Engineer: An arginine lying between two phenylalanines marks this site on an ESX-1 secretion-associated protein from Pseudonocardiaceae. The binder has 72 residues in two helices.

Target: MTAKFDVRLDGILEFAGTSERRGERFDEVVAALEAARVGRESFGKMPSSGEIYSTYEERVNSTLADLKECAEAMRDIAESVRDTSQEYRNLDTGLGEVMDRISQAMSGIQAPKVGG

Starting binder: SLMKKFRRENKKALKETFKEIKEIEEEAEEEEDESEEAEAKTSAKISKALARLNEESAKNEKKLIKAILARL

Backbone model:
Amino acid sequence: MTAKFDVRLDGILEFAGTSERRGERFDEVVAALEAARVGRESFGKMPSSGEIYSTYEERVNSTLADLKECAEAMRDIAESVRDTSQEYRNLDTGLGEVMDRISQAMSGIQAPKVGG
Amino acid sequence: SLMKKFRRENKKALKETFKEIKEIEEEAEEEEDESEEAEAKTSAKISKALARLNEESAKNEKKLIKAILARL
Repeated sequence: MTAKFDVRLDGILEFAGTSERRGERFDEVVAALEAARVGRESFGKMPSSGEIYSTYEERVNSTLADLKECAEAMRDIAESVRDTSQEYRNLDTGLGEVMDRISQAMSGIQAPKVGG
Repeated sequence: SLMKKFRRENKKALKETFKEIKEIEEEAEEEEDESEEAEAKTSAKISKALARLNEESAKNEKKLIKAILARL
């Protein structure tokens, strides 16, 4: 492993850190939405209030679930880049080979494929 | 689904950028110029490609948030 390989690999690891920070941003949106949600008692006691609350709850829960998946996706990218880059740093492997393996792991092109 | 599209777009951008970086490395090796100036030029190209990837990822993120919130 050369000094120039280490410098270039550090740039890729910095991208992983940026992706992780973006995942944290999604968690902040989740927290804000959770803080703004209202409970059943806010809908009153009219005959249709239960159905209206149920529809609201379904939409909010679906939105929260989607935002949480966004956070996980950004973290998965960061972990995949970081783990692959660290694994190959000590094997004196070229940066091009590291990039190829990360891309293959993310795309799922290999056949037969062991994992996703 | 919105999540499947989001994951696919991010993975595509990553794959394209990593292919570009590989090409930059291969061109640098073919020139066989090991001077500090050549090294800095190659590193700058790689940094620029990664910066573009970050910008593209941020755009995908904003698009997705808008789509999710529009369903409320």

Analyst: Every structure and outcome here is a prediction, with no measurement behind it. Each variant is made from and compared with the reference, the best design so far.

Engineer: In which direction does Leu50Phe/Glu61Tyr push binding? On helix 2, Leu50 touches target Gly11 and Ile12, while Glu61 meets target Phe26 and salt-bridges that arginine, Arg22.

Analyst: Nowhere; predicted binding stays put. Both rings keep those neighbors. The salt bridge goes, but binder Ser57 gains a hydrogen bond to Arg22, perhaps compensating.

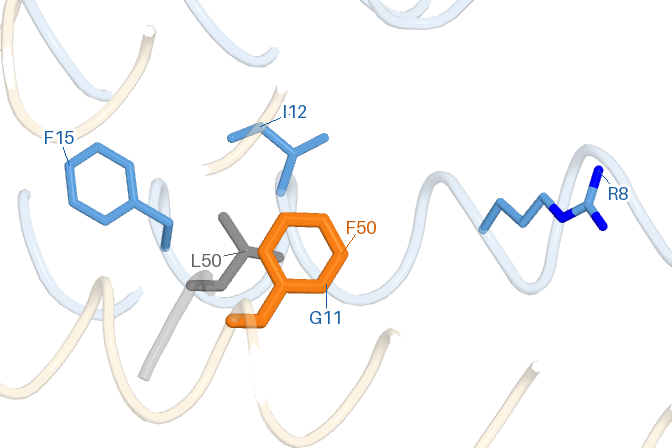
Leu50Phe near target Gly11 and Ile12, with the old side chain gray, the new one orange and target residues blue. In every panel, a dashed line is a polar contact in that particular model; the discussion ignores those that don't recur across predictions.

Engineer: Is Ile46Val/Ala58Met a gain-of-affinity change? Ile46 rests on target Arg8, and Ala58 grazes target Arg22.

Analyst: No, computed affinity is unchanged. The shorter valine loses steady contact and methionine adds little, so the Arg8 packing seems dispensable.

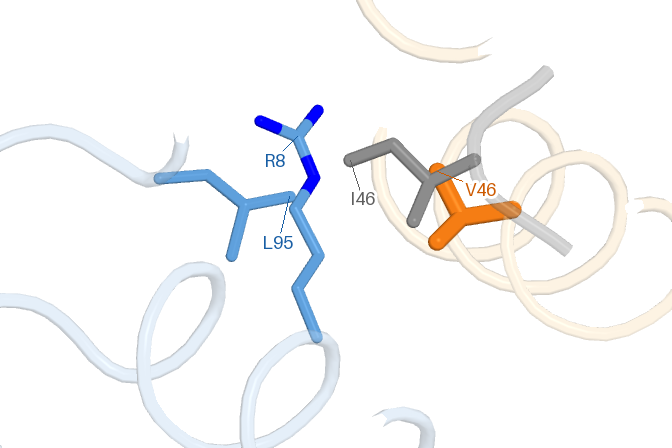
Ile46Val beside target Arg8 and Leu95.

Engineer: Tell me whether Phe18Trp/Ile21Phe gains or loses affinity. Both helix 1 residues touch target Met99, and Phe18 also reaches Ile102.

Analyst: It loses predicted affinity. The binder cannot be placed reliably, so contacts offer no explanation. Two enlarged side chains may overcrowd this patch.

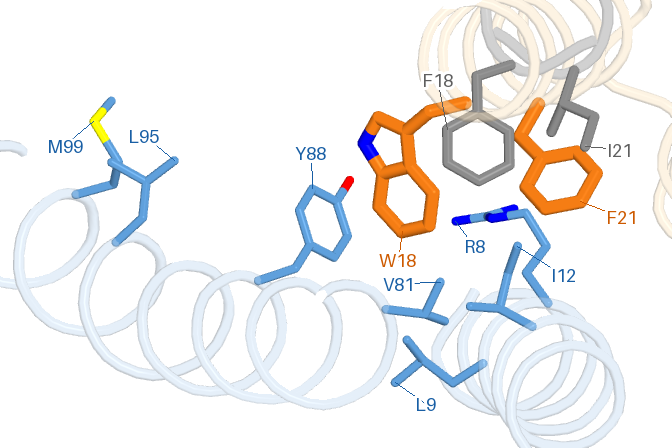
Phe18Trp/Ile21Phe among target Ile12, Leu95 and Met99.

Engineer: What does Glu25Gln do to the strength of the complex? Glu25, on helix 1, pairs with target Arg8 and touches Leu95.

Analyst: Nothing notable in the model. Glutamine keeps Leu95 and hydrogen-bonds to Arg8, apparently an adequate substitute for the charge pair.

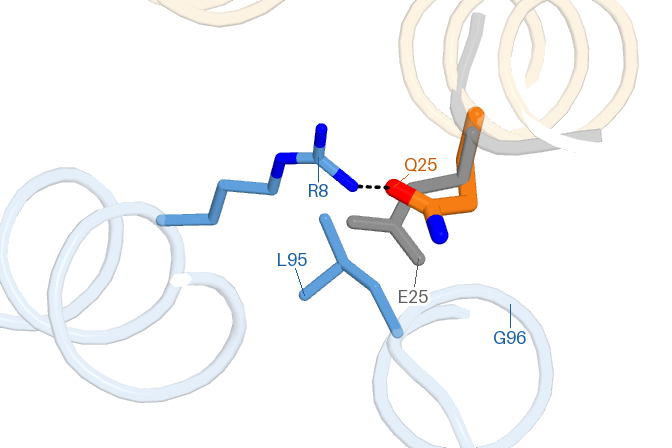
Glu25Gln with target Arg8 and Leu95.

Engineer: Does Leu53Met/Leu69Lys hurt binding? Leu53 lies against target Phe15, while Leu69 has no lasting target contact.

Analyst: No, predicted binding is essentially unchanged. Flexible, nonpolar methionine still covers Phe15, which probably suffices, and Lys69 stays out of the interface.

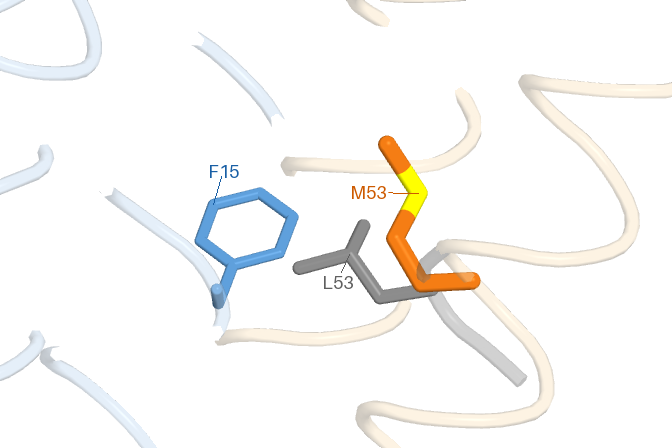
Leu53Met next to target Phe15.

Engineer: Say what Asn54Asp does to the interaction. Asn54 touches target Thr18 and makes a backbone hydrogen bond with Arg22.

Analyst: The modelled interaction holds. Aspartate keeps that bond and adds a salt bridge to Arg22, possibly offset by losing Thr18.

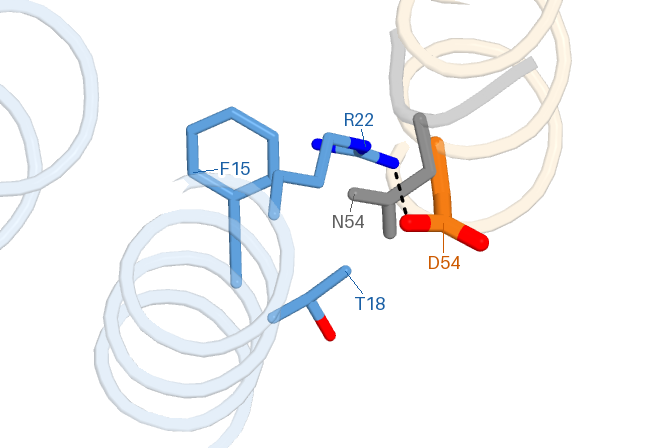
Asn54Asp near target Thr18 and Arg22.

Engineer: In which direction does Met3Asn/Arg71Ser push binding? Near the binder's two ends, Met3 contacts target Asp66, Glu69 and Cys70, and Arg71 salt-bridges Asp66.

Analyst: It is predicted to stay level. Asn3 touches Asp66 and hydrogen-bonds to Glu69, while Ser71 makes a backbone hydrogen bond with target Arg59. These polar contacts may balance the losses.

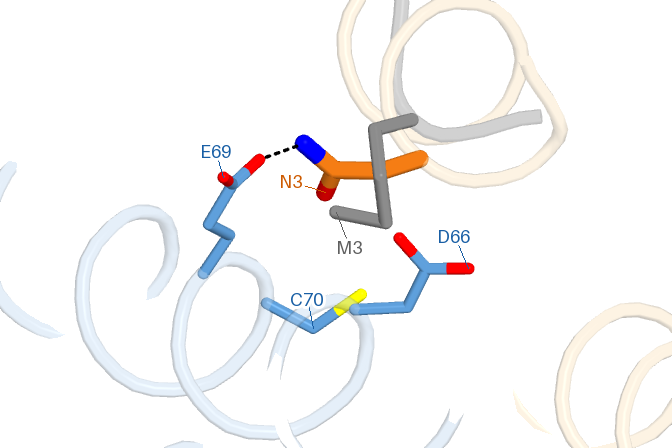
Met3Asn with target Asp66, Glu69 and Cys70.

Engineer: Does Met3Val/Leu72Tyr raise affinity? Met3 has those same three partners, and the terminal Leu72 touches target Leu33, Arg59 and Val60.

Analyst: No, expected affinity is unchanged. Valine retains methionine's partners. Tyrosine leaves Leu33 but hydrogen-bonds to target Thr63 and the backbone of Arg59 and Val60, perhaps merely replacing bonds to water.

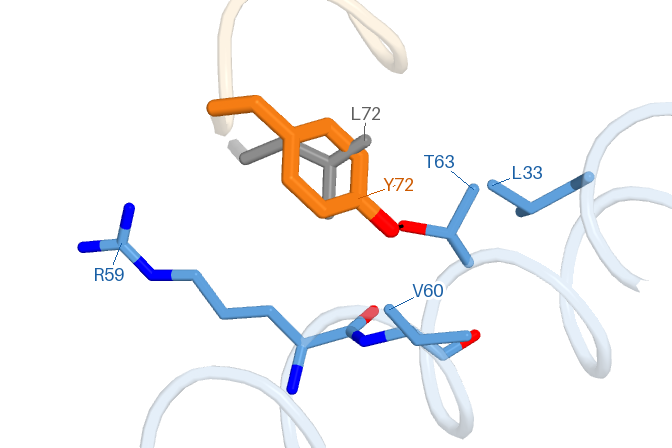
Leu72Tyr among target Arg59, Val60 and Thr63.

Engineer: Does Lys11His/Leu72Phe gain or lose affinity? Lys11, on helix 1, leans on target Met106, and Leu72 sits as before.

Analyst: Neither, by prediction. Histidine shifts to target Ser107, and phenylalanine exchanges target Leu33 for Thr63, seemingly an even trade overall.

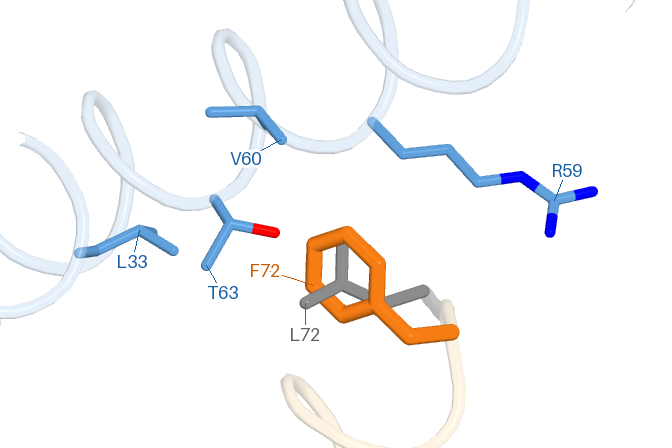
Leu72Phe near target Leu33, Arg59, Val60 and Thr63.

Engineer: What does Met3Ala/Ile21Leu do to the complex? Met3 lies across target Asp66, Glu69 and Cys70, and Ile21 meets target Met99.

Analyst: It strengthens the modelled complex and becomes the reference. Ala3 gives up Cys70, while Leu21 keeps Met99 and adds target Ile12. Leucine's branching may suit that nonpolar patch, but neither mutation appears alone to settle the credit.

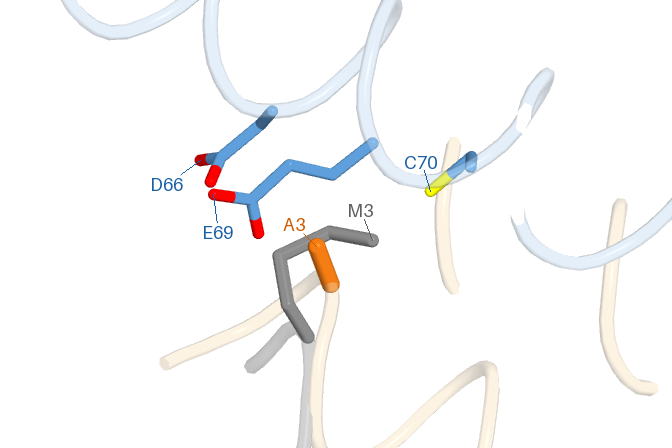
Met3Ala beside target Asp66, Glu69 and Cys70.

Engineer: Does Arg7Met hurt binding? In this reference, Arg7 on helix 1 touches target Ala73 and salt-bridges Asp76.

Analyst: Yes, it hurts predicted binding. Methionine contacts target Ala73 and Met74 but cannot pair with Asp76, suggesting that charge matters more here than extra packing.

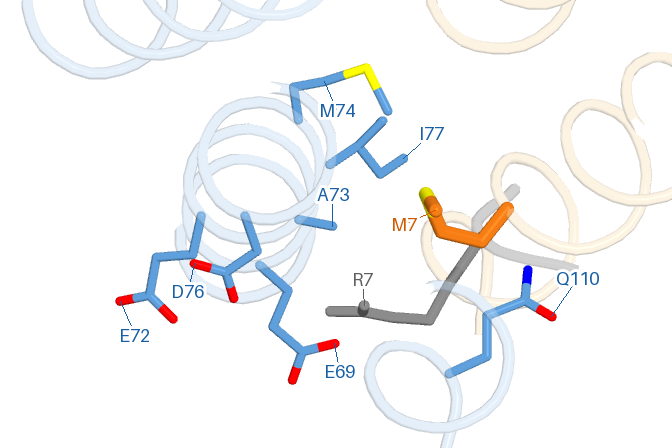
Arg7Met with target Ala73, Met74 and Asp76.

Engineer: Say what Phe6Val/Glu25Leu does to the interaction. Phe6 nestles against target Phe26, Cys70 and Met74, while Glu25 engages target Arg8 and Leu95.

Analyst: It greatly loosens the predicted interaction, leaving no dependable arrangement to inspect. Valine could leave a cavity, and leucine cannot hydrogen-bond to Arg8 as glutamate or glutamine can. Either or both may be responsible.

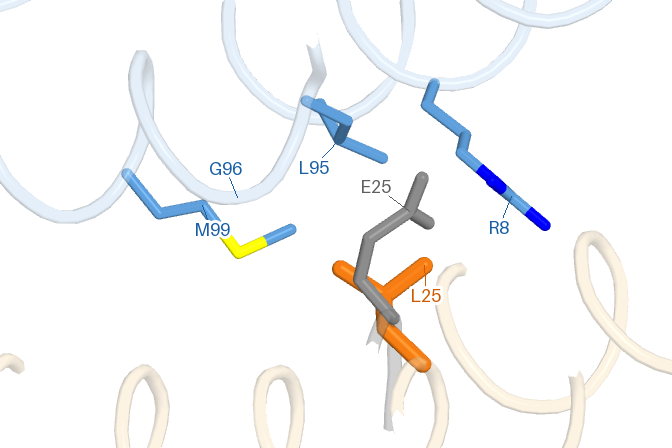
Glu25Leu near target Arg8, Leu95 and Met99.

Engineer: Which way does Glu39Asp/Thr42Ile push binding? Early in helix 2, Glu39 pairs with target Lys4 and Arg8, and Thr42 just brushes Arg8.

Analyst: Computed binding stays put. Aspartate keeps both salt bridges and isoleucine remains peripheral, so a shorter acid appears sufficient.

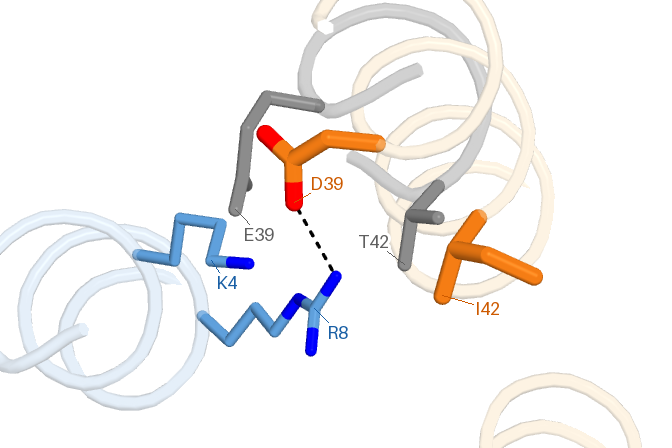
Glu39Asp/Thr42Ile with target Lys4 and Arg8.

Engineer: Is Lys11Ala a gain-of-affinity mutation? Lys11 now hydrogen-bonds to the backbone of target Met106.

Analyst: No, predicted affinity is unchanged. Alanine scarcely reaches Met106, implying that the bond contributes little.

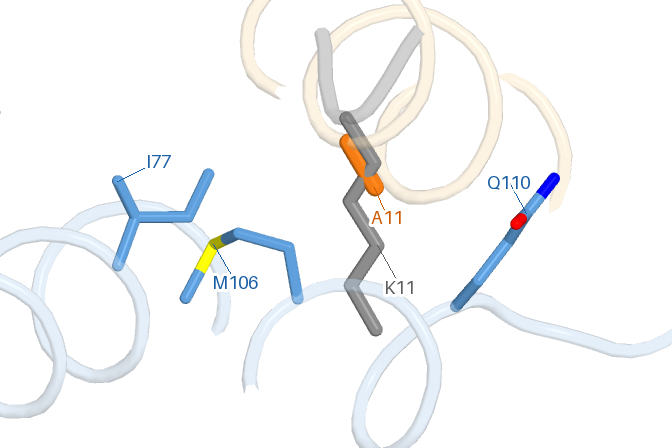
Lys11Ala near target Ile77, Met106 and Gln110.

Engineer: Tell me whether Ser57Glu gains or loses affinity. Ser57, on helix 2, only skims target Phe15 and Arg22.

Analyst: It gains a great deal of predicted affinity and becomes the reference. Glutamate packs against target Phe15, Arg22 and Met74, hydrogen-bonds to Ser19 and salt-bridges Arg22. Its length probably spans a gap that serine leaves, delivering charge to complementary partners.

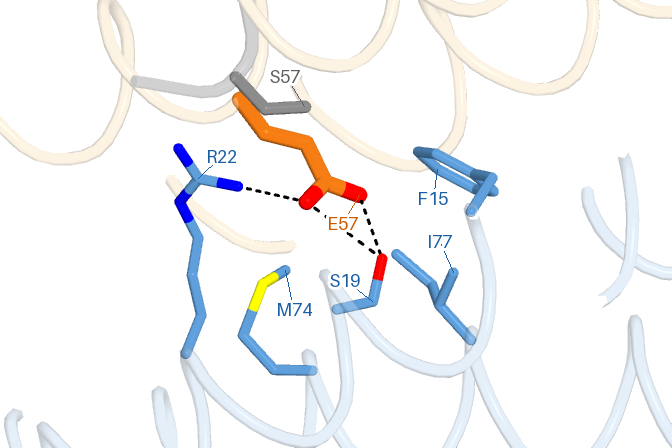
Ser57Glu among target Phe15, Ser19, Arg22 and Met74.

Engineer: What does Leu50Ile do to the strength of the complex? Leu50 covers target Gly11 and Ile12.

Analyst: Nothing notable is predicted, so leucine stays. Isoleucine covers the same pair, plausibly because its size and greasiness are similar.

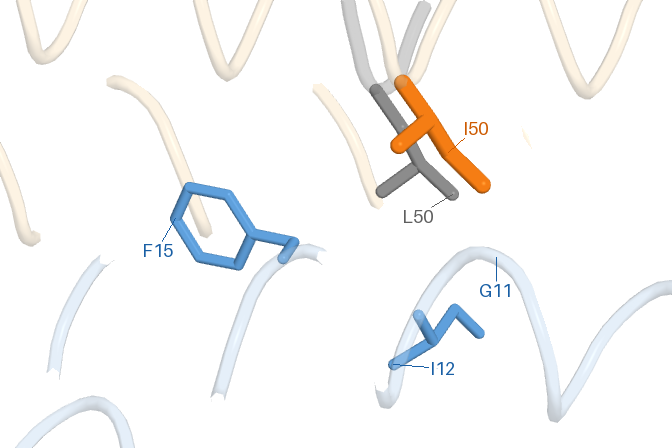
Leu50Ile beside target Gly11, Ile12 and Phe15.

Engineer: Does Leu2Asn/Leu53Tyr hurt binding? Leu2 hardly contacts target Asp66, and Leu53 rests on target Phe15.

Analyst: Yes, predicted binding suffers badly. Asn2 remains marginal and Tyr53 still meets Phe15, but binder Glu57 loses its contact with that ring. Tyrosine may crowd a space that accepts leucine or methionine, though asparagine could also destabilize the start of helix 1.

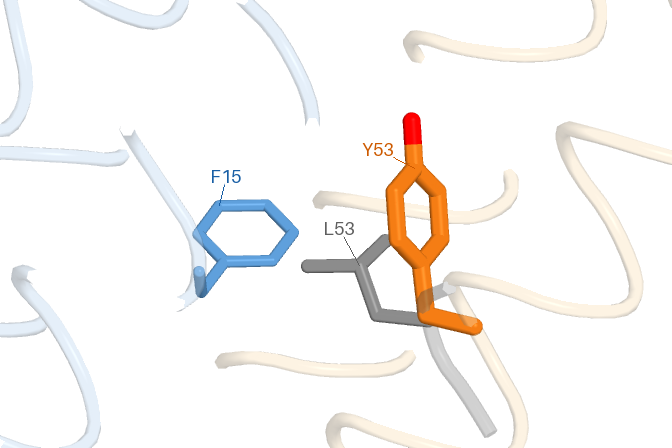
Leu53Tyr next to target Phe15.

Engineer: Say what Leu50Ile/Leu72Phe does to the interaction. Leu50 sits over target Gly11 and Ile12, and Leu72 now touches only target Arg59.

Analyst: It tightens the predicted interaction and becomes the reference. Ile50 keeps its partners, while Phe72 reaches target Val60 as well as Arg59. Since Leu50Ile alone is neutral, the broader ring probably matters. It may depend on its background, because Lys11His/Leu72Phe brings no gain in the starting binder.

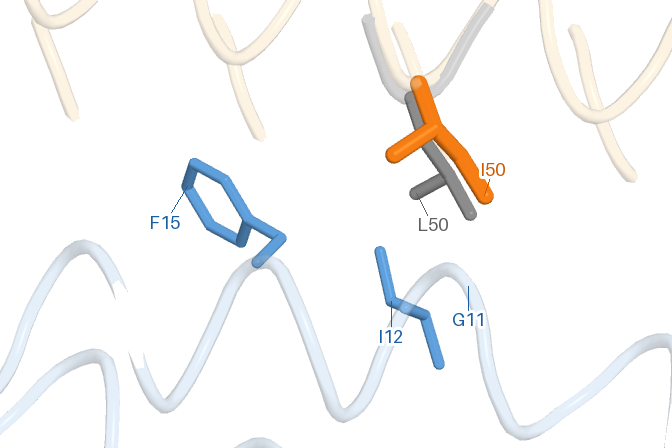
Leu50Ile with target Gly11, Ile12 and Phe15.

Engineer: Which design comes out best overall?

Analyst: The one carrying Met3Ala/Ile21Leu/Leu50Ile/Ser57Glu/Leu72Phe. It is predicted to bind far better than the start, with a confidently modelled interface.

Final binder: SLAKKFRRENKKALKETFKELKEIEEEAEEEEDESEEAEAKTSAKISKAIARLNEEEAKNEKKLIKAILARF

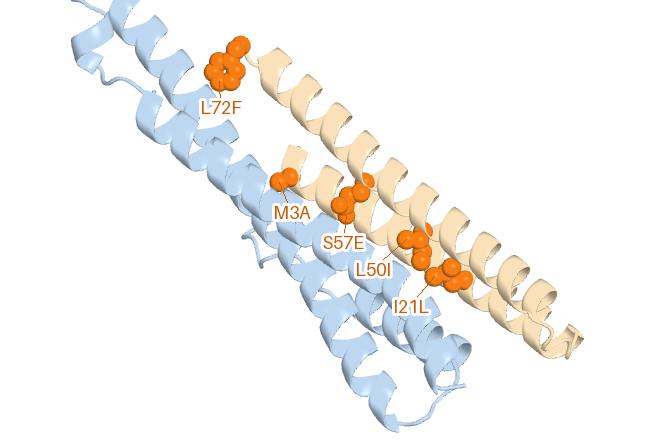
The whole final complex, with the target pale blue, the binder pale orange and side chains that differ from the start as orange spheres.

Engineer: What does this target want from a binder?

Analyst: The predictions favor nonpolar packing with well-placed charges. The clearest cases are binder Glu57, reaching target Ser19 and Arg22, and binder Arg7, opposite target Asp76. Binder Phe6, Leu14, Phe18, Leu21, Ile50 and Leu53 supply much of the packing, against target residues including Ile12, Phe15, Phe26 and Met99. Alanine at binder position 3 and phenylalanine at 72 suit the ends, though each helps only as part of a pair among these variants.

Binder position 11 is tolerant, 39 takes either acid, and 25 accepts glutamate or glutamine. The predictions disfavor methionine at 7, larger aromatics at 18 and 21 together, a smaller residue at 6 with a nonpolar one at 25, and tyrosine at 53 with asparagine at 2.